# Fitting a minibinder to the repressor NrdR

Our target was the transcriptional repressor NrdR from Actinomycetes: MRCLFCRSDDTKVIDSRTSEDGISIRRRRECQLCKRRFSTLETASLTVIKRNGTSEPFRREKVVTGVHKACQGRPVTKADLAVLAQRVEESLRASGNSQVDSNDIGLAILPELLRLDQVAYIRFASVYQDFDSLEDFSRAVERLKNQ

We began with this 71-residue minibinder: DEEDEEIEEAILGEGFIDELSKLAKEMKSIKKRAKRSGGEEGKKLLKELKKLKRKMYRFLKVARRMFKDPL

Modelled complex:
Amino acid sequence: MRCLFCRSDDTKVIDSRTSEDGISIRRRRECQLCKRRFSTLETASLTVIKRNGTSEPFRREKVVTGVHKACQGRPVTKADLAVLAQRVEESLRASGNSQVDSNDIGLAILPELLRLDQVAYIRFASVYQDFDSLEDFSRAVERLKNQ
Amino acid sequence: DEEDEEIEEAILGEGFIDELSKLAKEMKSIKKRAKRSGGEEGKKLLKELKKLKRKMYRFLKVARRMFKDPL
Repeated sequence: MRCLFCRSDDTKVIDSRTSEDGISIRRRRECQLCKRRFSTLETASLTVIKRNGTSEPFRREKVVTGVHKACQGRPVTKADLAVLAQRVEESLRASGNSQVDSNDIGLAILPELLRLDQVAYIRFASVYQDFDSLEDFSRAVERLKNQ
Repeated sequence: DEEDEEIEEAILGEGFIDELSKLAKEMKSIKKRAKRSGGEEGKKLLKELKKLKRKMYRFLKVARRMFKDPL
């Protein structure tokens, strides 16, 4: 990795520690040219491909804000949504893909949202499921009534 | 639109799932009957099914607008 200070490519890892969640590695590096030290965090890549074709890193906070409106008037707390966003991230990373689109994220949100609130679930599903046929939407509603 | 406002109130209301379930069951029932019927009865049932489909599509359109994709 290139030194942050002098841009030399000659840097050494002098310490590595796995994070408490087991999915990140914190490293301490030393530049062999300027002898300055810096820390890096290594995580599996997860990027979101937006509908306009641009990309951005996955952020749990965007999941929370994305479902918040569907939860309007429902007994769903911010803590509930934080847990939901964590489970969504875990689900997306478990696929092994480094890139996802907004539809993949929406589909990952649905089962977690169903566990929290059936009304919020169906509100959100109206946006993210491709209901090209009313039969698909009707089946989703009937499953909620039958559990 | 006044119809859209009524649909928005329904979507936010506690009876939302019940209203959708009733509509879906009615569509399913009429679809089965239309398959078995011919002639004028079959045409009547298909016309009624089309009305129910438009109502369901209106709910979906309003819901999608209310819960626009922020992702």

The target site was mostly helical. It included Gly66, Lys69 and Ala70, a stretch from Gln118 to Tyr128, and another from Leu134 to Lys145, mixing nonpolar side chains with charged ones. All structures and binding effects here were computed, and none has been tested by experiment.

## The second helix and its neighbors

With isoleucine 17 to leucine, lysine 31 to alanine and proline 70 to alanine introduced, the binder's predicted affinity held steady. The first two positions lay in its second helix, and the third in its C-terminal tail. Neither this variant nor the starting design could be placed reliably on the target, so the starting design remained the running best.

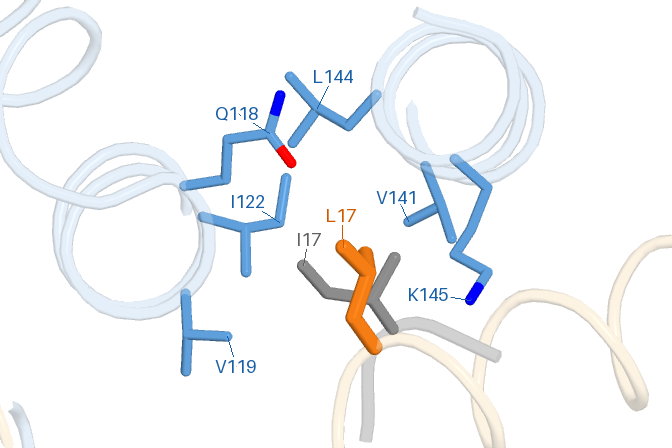
Isoleucine 17 to leucine near the target's Gln118 and Leu144, with the old side chain gray, the new one orange and target residues blue. Here and below, any dashes link polar atoms that lie close in one sampled model; the discussion ignores those that don't recur across predictions.

With serine 21 to tryptophan and methionine 27 to phenylalanine, the binder was predicted to grip the target about the same. Two aromatic rings on the second helix still yielded no dependable binding arrangement, and neither was kept.

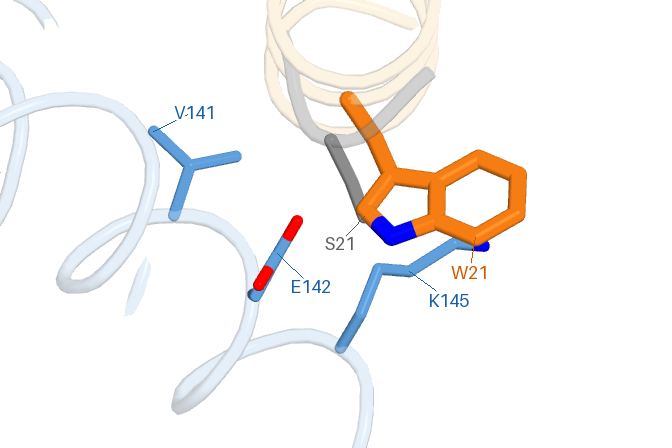
Serine 21 to tryptophan, with the target's Val141, Glu142 and Lys145.

With aspartate 18 to glutamate and leucine 60 to glutamate in place, modeled binding was weaker than for the running best. One substitution lengthened an acid on the second helix, and the other put a charge at a nonpolar position on the third. With the placement still uncertain, contacts could not explain the decline.

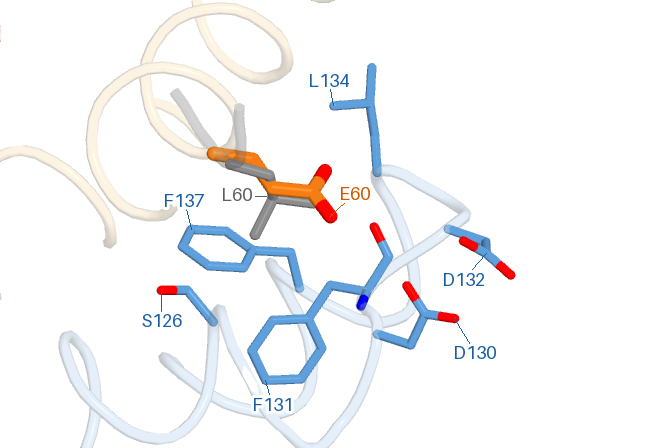
Leucine 60 to glutamate, with the target's Ser126, Leu134 and Phe137.

The variant combining isoleucine 17 to leucine, serine 21 to alanine and proline 70 to methionine was expected to bind more strongly than the running best. Now a defined interface appeared. The binder's Leu17 rested against the target's Gln118 and Leu144, and its Ala21 against Lys145. In the tail, Met70 reached the target's Gly66, Lys69, Phe124, Val127 and Tyr128.

A long, flexible, nonpolar side chain plausibly suited that patch. Leu17 had brought no gain in its earlier combination, but we could not divide the credit here. All three substitutions were carried forward.

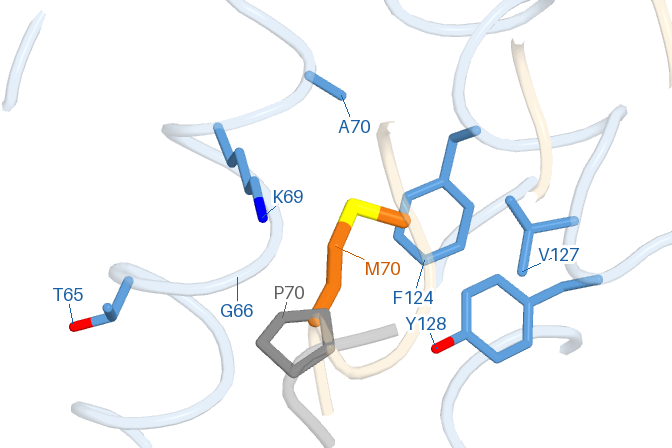
Proline 70 to methionine, with the target's Gly66, Lys69, Phe124, Val127 and Tyr128.

## Around the target's Ile122 and Arg123

With leucine 12 to tyrosine and leucine 20 to tryptophan introduced, computed affinity was essentially unchanged. In the binder's first helix, Tyr12 preserved the contact with the target's Gln72 and the backbone hydrogen bond to Arg123. Its Trp20 gave up the target's Ile122 but reached Leu134 and hydrogen-bonded to Ser138, while the binder's Leu17 and Ala24 shifted their contacts. Gains and losses may have canceled, and we kept the running best.

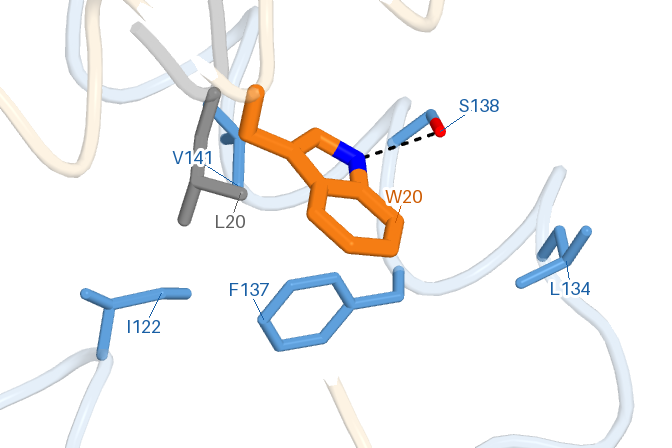
Leucine 20 to tryptophan, with the target's Ile122, Phe137, Ser138 and Val141.

With phenylalanine 16 to leucine and alanine 63 to leucine, the binder was predicted to grip the target far better. On the second helix, Phe16 had leaned on the target's Ile122 and Arg123, whereas Leu16 met Val119. On the third, Ala63 had only grazed the target's Ser126 and Val127, whereas Leu63 settled against Arg123 and Ser126.

Perhaps removing bulk from one helix and adding it to the other improved the fit around the target's Arg123, although neither substitution was tested alone. This pair joined the running best.

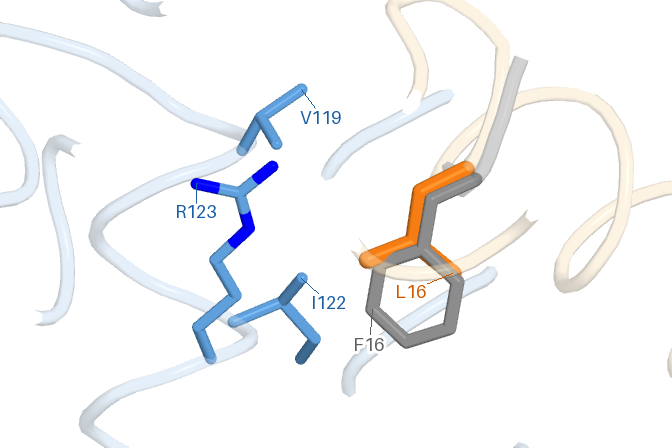
Phenylalanine 16 to leucine, with the target's Val119, Ile122 and Arg123.

With leucine 12 to phenylalanine, lysine 53 to leucine and arginine 64 to histidine in place, predicted binding was far weaker than for the running best. The binder no longer had a reliable placement. On its third helix, Lys53 had lain against the target's Leu134, and Arg64 had hydrogen-bonded to the backbone of Ser126. Since position 12 had tolerated a ring before, the other two substitutions seemed likelier causes, but neither was isolated.

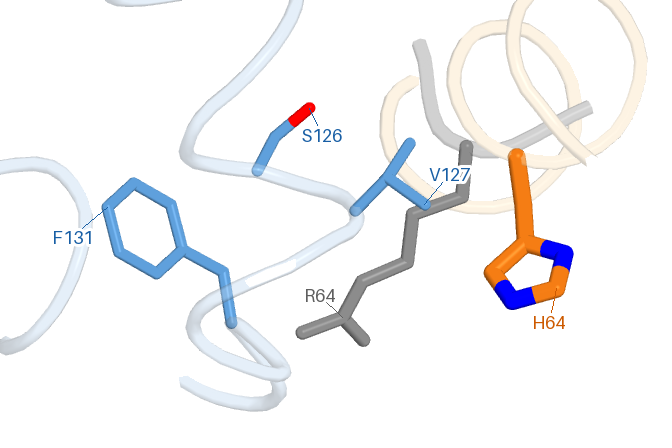
Arginine 64 to histidine, with the target's Ser126, Val127 and Phe131.

## The tail and the connecting loop

The variant with leucine 17 to isoleucine and leucine 71 to isoleucine was expected to bind more weakly than the running best. The binder's Ile17 traded the target's Gln118 for Val119 and Ile122. Its terminal Ile71 retained leucine's contacts with the target's Ile105, Ile109, Phe124 and Tyr128, and added Ser102. A salt bridge even formed between the binder's Glu14 and the target's Arg74. These contacts did not account for the loss, though isoleucine's branching near the backbone may have fitted less comfortably.

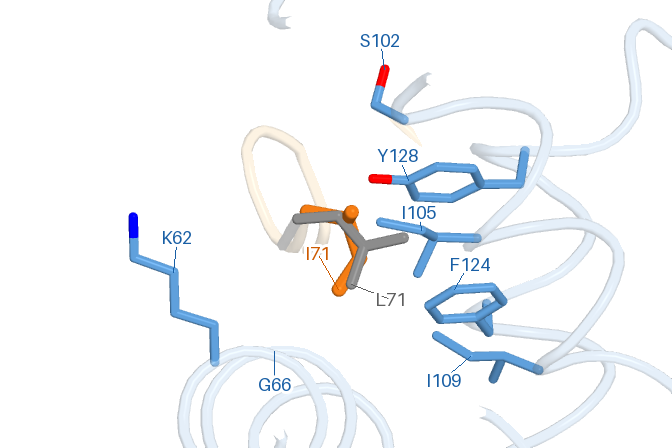
Leucine 71 to isoleucine, with the target's Ile105, Ile109, Phe124 and Tyr128.

With glutamate 14 to aspartate and methionine 70 to glutamine introduced, predicted affinity stayed level. In the loop between the binder's first two helices, Glu14 had merely brushed the target's Arg74, and Asp14 made a salt bridge with it. The binder's Gln70 kept the target's Gly66 and Lys69 but left Phe124, Val127 and Tyr128, and its Leu71 lost a backbone hydrogen bond to Tyr128. The salt bridge may have offset those losses. We adopted neither substitution.

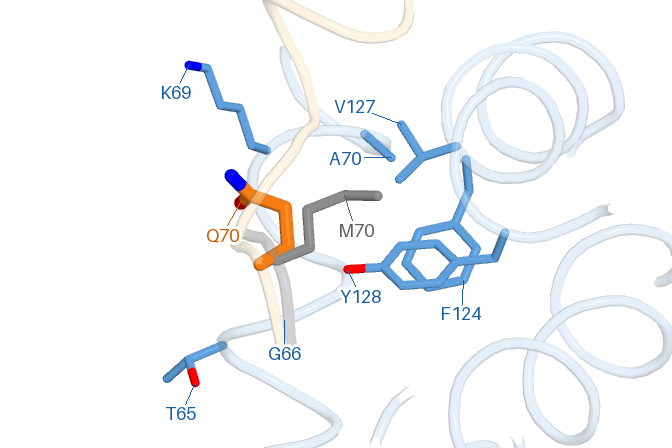
Methionine 70 to glutamine, with the target's Gly66, Lys69, Phe124 and Tyr128.

## Along the target's Leu134 and Phe137

With leucine 16 to methionine and leucine 60 to lysine, the binder's modeled grip was far worse. Its Met16 kept the target's Val119 and added Ile122. Its Leu60 had sat against the target's Ser126 and Phe137, while Lys60 left Ser126 and hydrogen-bonded to the backbone of Phe131. The binder's Leu12 also lost its backbone bond to the target's Arg123.

Both charges tried at position 60 had now appeared in poorer variants. That suggested a cost to placing charge beside the target's Phe137, though each came with another substitution.

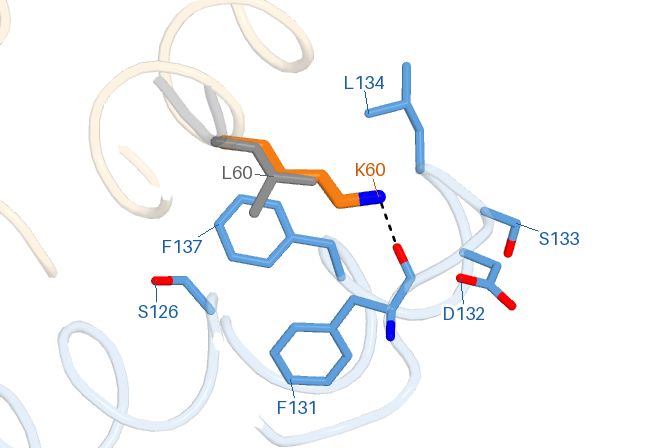
Leucine 60 to lysine, with the target's Ser126, Phe131 and Phe137.

With lysine 25 to alanine and lysine 31 to glutamate in place, computed binding was about the same as for the running best. These second-helix lysines had only skimmed the target's Glu142 and Glu135, respectively. The binder's Ala25 stayed marginal, and its Glu31 made no lasting contact. Such peripheral charges apparently mattered little, and the lysines stayed.

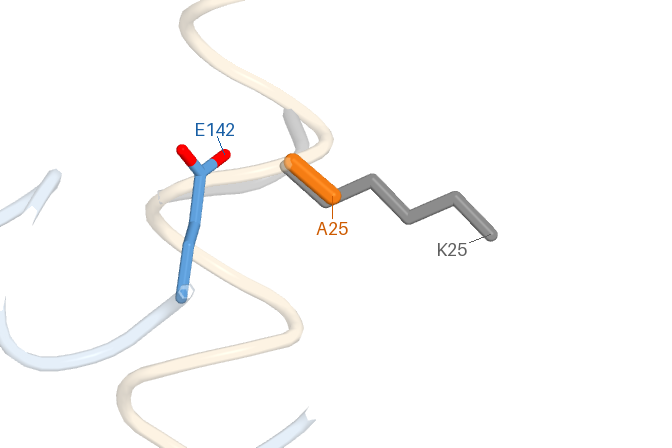
Lysine 25 to alanine, with the target's Glu142.

The variant with glutamate 14 to asparagine and methionine 56 to tyrosine was expected to show weaker binding than the running best. The binder's Asn14 hydrogen-bonded to the target's Arg74. On the third helix, Tyr56 retained methionine's contacts with the target's Leu134 and Phe137 and hydrogen-bonded to Ser138, which the binder's Ala24 no longer touched. Crowding by the ring or the missing loop charge might have outweighed the new bonds.

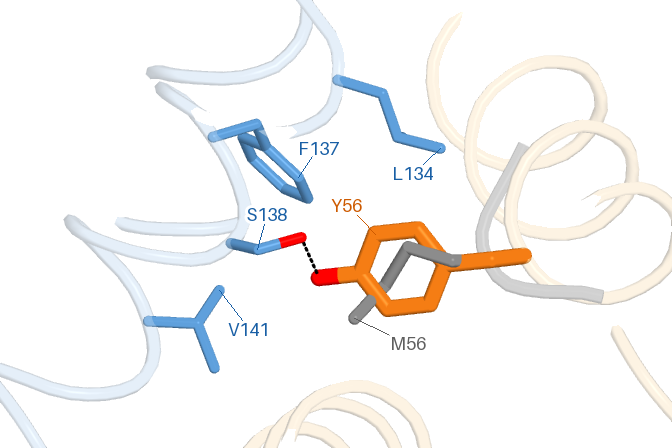
Methionine 56 to tyrosine, with the target's Leu134, Phe137 and Ser138.

## Between the target's Lys69 and Ser126

With leucine 63 to phenylalanine and methionine 70 to phenylalanine introduced, predicted affinity fell sharply. The binder's Phe63 met the same target residues as leucine, Arg123 and Ser126. Its Phe70, however, held only the target's Gly66 and Tyr128, and its Leu17 slipped off Gln118. Rigid rings may have been too bulky at one or both positions.

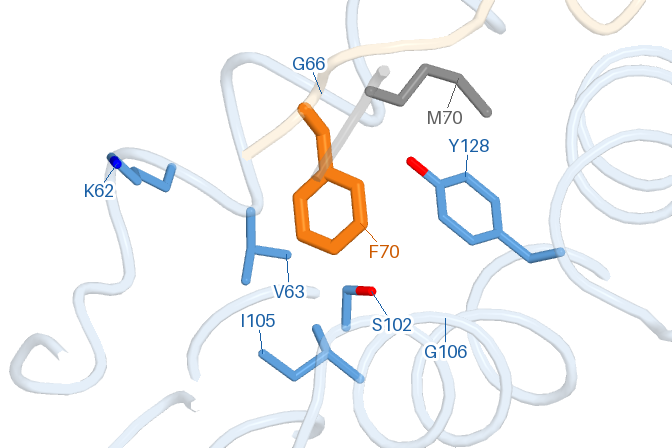
Methionine 70 to phenylalanine, with the target's Lys62, Gly66, Ile105 and Tyr128.

With leucine 17 to arginine and phenylalanine 67 to histidine, the binder was predicted to grip far worse. No dependable bound arrangement remained. The binder's Leu17 had touched the target's Gln118 and Leu144, and Phe67, on the third helix, had lain across the target's Lys69, Ala70 and Arg123. Both substitutions replaced nonpolar surface with polar groups, which probably suited these spots poorly.

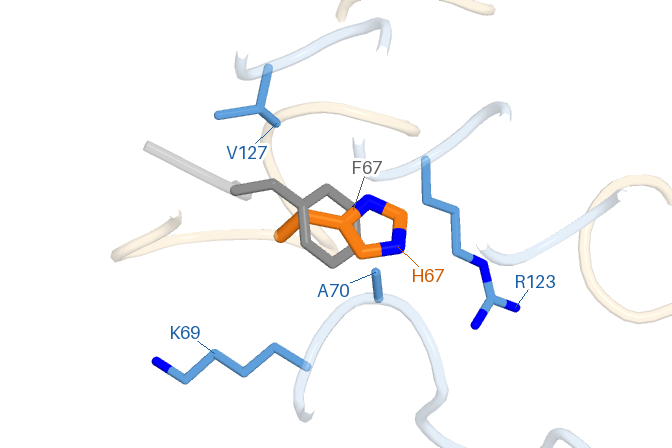
Phenylalanine 67 to histidine, with the target's Lys69, Ala70 and Arg123.

With alanine 24 to proline and leucine 63 to valine in place, expected binding was much weaker than for the running best. Again the binder could not be positioned reliably. Its Ala24 had fitted against the target's Ser138 and Glu142, and proline, lacking a backbone amide hydrogen, could have disrupted the second helix there. Valine may also have been too short to match leucine's reach toward the target's Arg123 and Ser126.

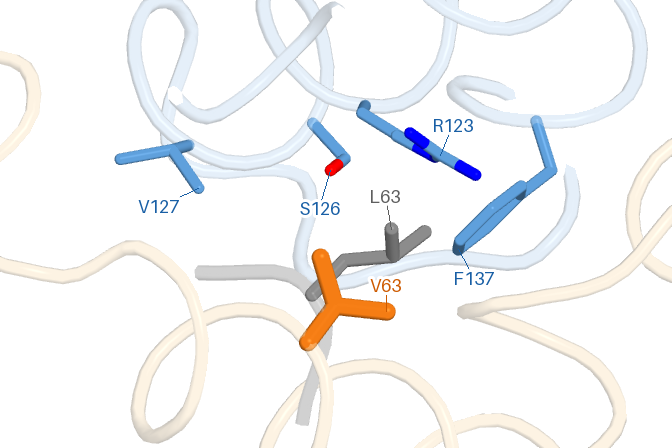
Leucine 63 to valine, with the target's Arg123, Ser126 and Val127.

The variant with lysine 28 to isoleucine and methionine 70 to isoleucine was predicted to bind far more weakly than the running best. Position 28, on the second helix, remained at the fringe of the target's Glu142. The binder's Ile70 kept most of methionine's partners, exchanging the target's Val127 for Ala70. So small a shift did not explain so large a drop. Still, the tolerated glutamine shared methionine's unbranched, flexible stem, which isoleucine and phenylalanine lacked.

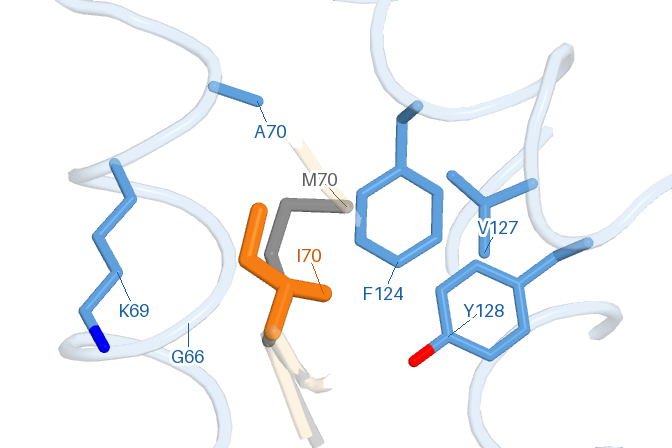
Methionine 70 to isoleucine, with the target's Gly66, Ala70, Phe124, Val127 and Tyr128.

With arginine 64 to glutamine and phenylalanine 67 to tyrosine introduced, predicted affinity rose. The binder's Gln64 preserved the hydrogen bond to the backbone of the target's Ser126 and nestled against that residue instead of Val127. Its Tyr67 kept the ring's contacts with the target's Lys69, Ala70 and Arg123, and added a hydrogen bond to Arg123. That bond, or one less positive charge near this basic patch, could explain the gain. We kept both substitutions.

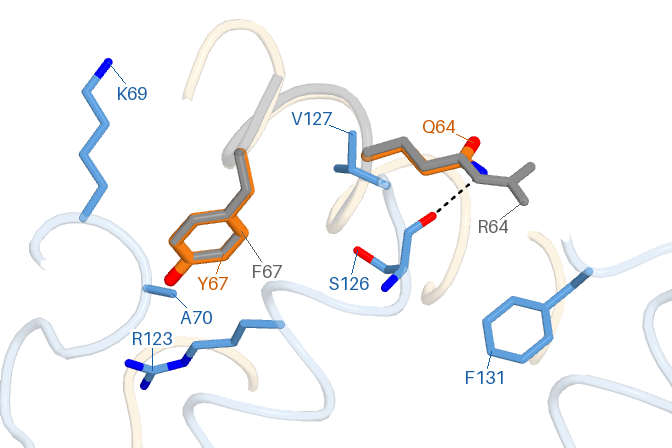
Phenylalanine 67 to tyrosine and arginine 64 to glutamine, with the target's Lys69, Ala70, Arg123 and Ser126.

## The interface as a whole

That variant was the best overall, with a confidently modeled interface and far stronger predicted binding than the starting design: DEEDEEIEEAILGEGLLDELAKLAKEMKSIKKRAKRSGGEEGKKLLKELKKLKRKMYRFLKVLQRMYKDML

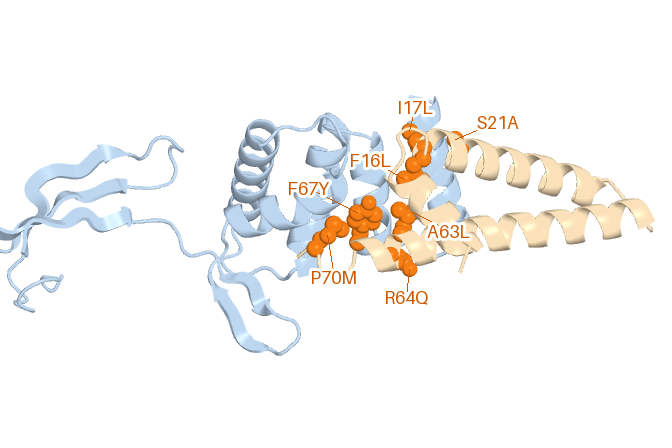
The whole final complex, with the target pale blue, the binder pale orange and side chains differing from the start as orange spheres.

So what did NrdR want from a binder? The predictions favored leucines at binder positions 16, 17 and 20, against the target's Val119, Ile122, Val141 and Leu144. Small alanines at 21 and 24 accompanied them, and the binder's Asp18 formed a salt bridge with the target's Lys145. The binder's Lys53, Met56, Tyr57 and Leu60 covered the target's Leu134 and Phe137.

Around the target's Arg123 and Ser126, the models favored backbone hydrogen bonds from binder positions 11 and 12, a leucine at 63, a hydrogen-bonding glutamine at 64 and a tyrosine at 67. In the tail, they favored a flexible methionine at 70 and a leucine at 71 against the target's Phe124 and Tyr128.

Because substitutions came in groups, the warnings were tentative. The predictions argued against charge at binder positions 17 and 60, proline at 24, histidine at 64 or 67, phenylalanine or valine at 63, and phenylalanine or isoleucine at 70. Extra contacts did not reliably improve predicted binding, and a well-fitting side chain appeared to matter more than a large one.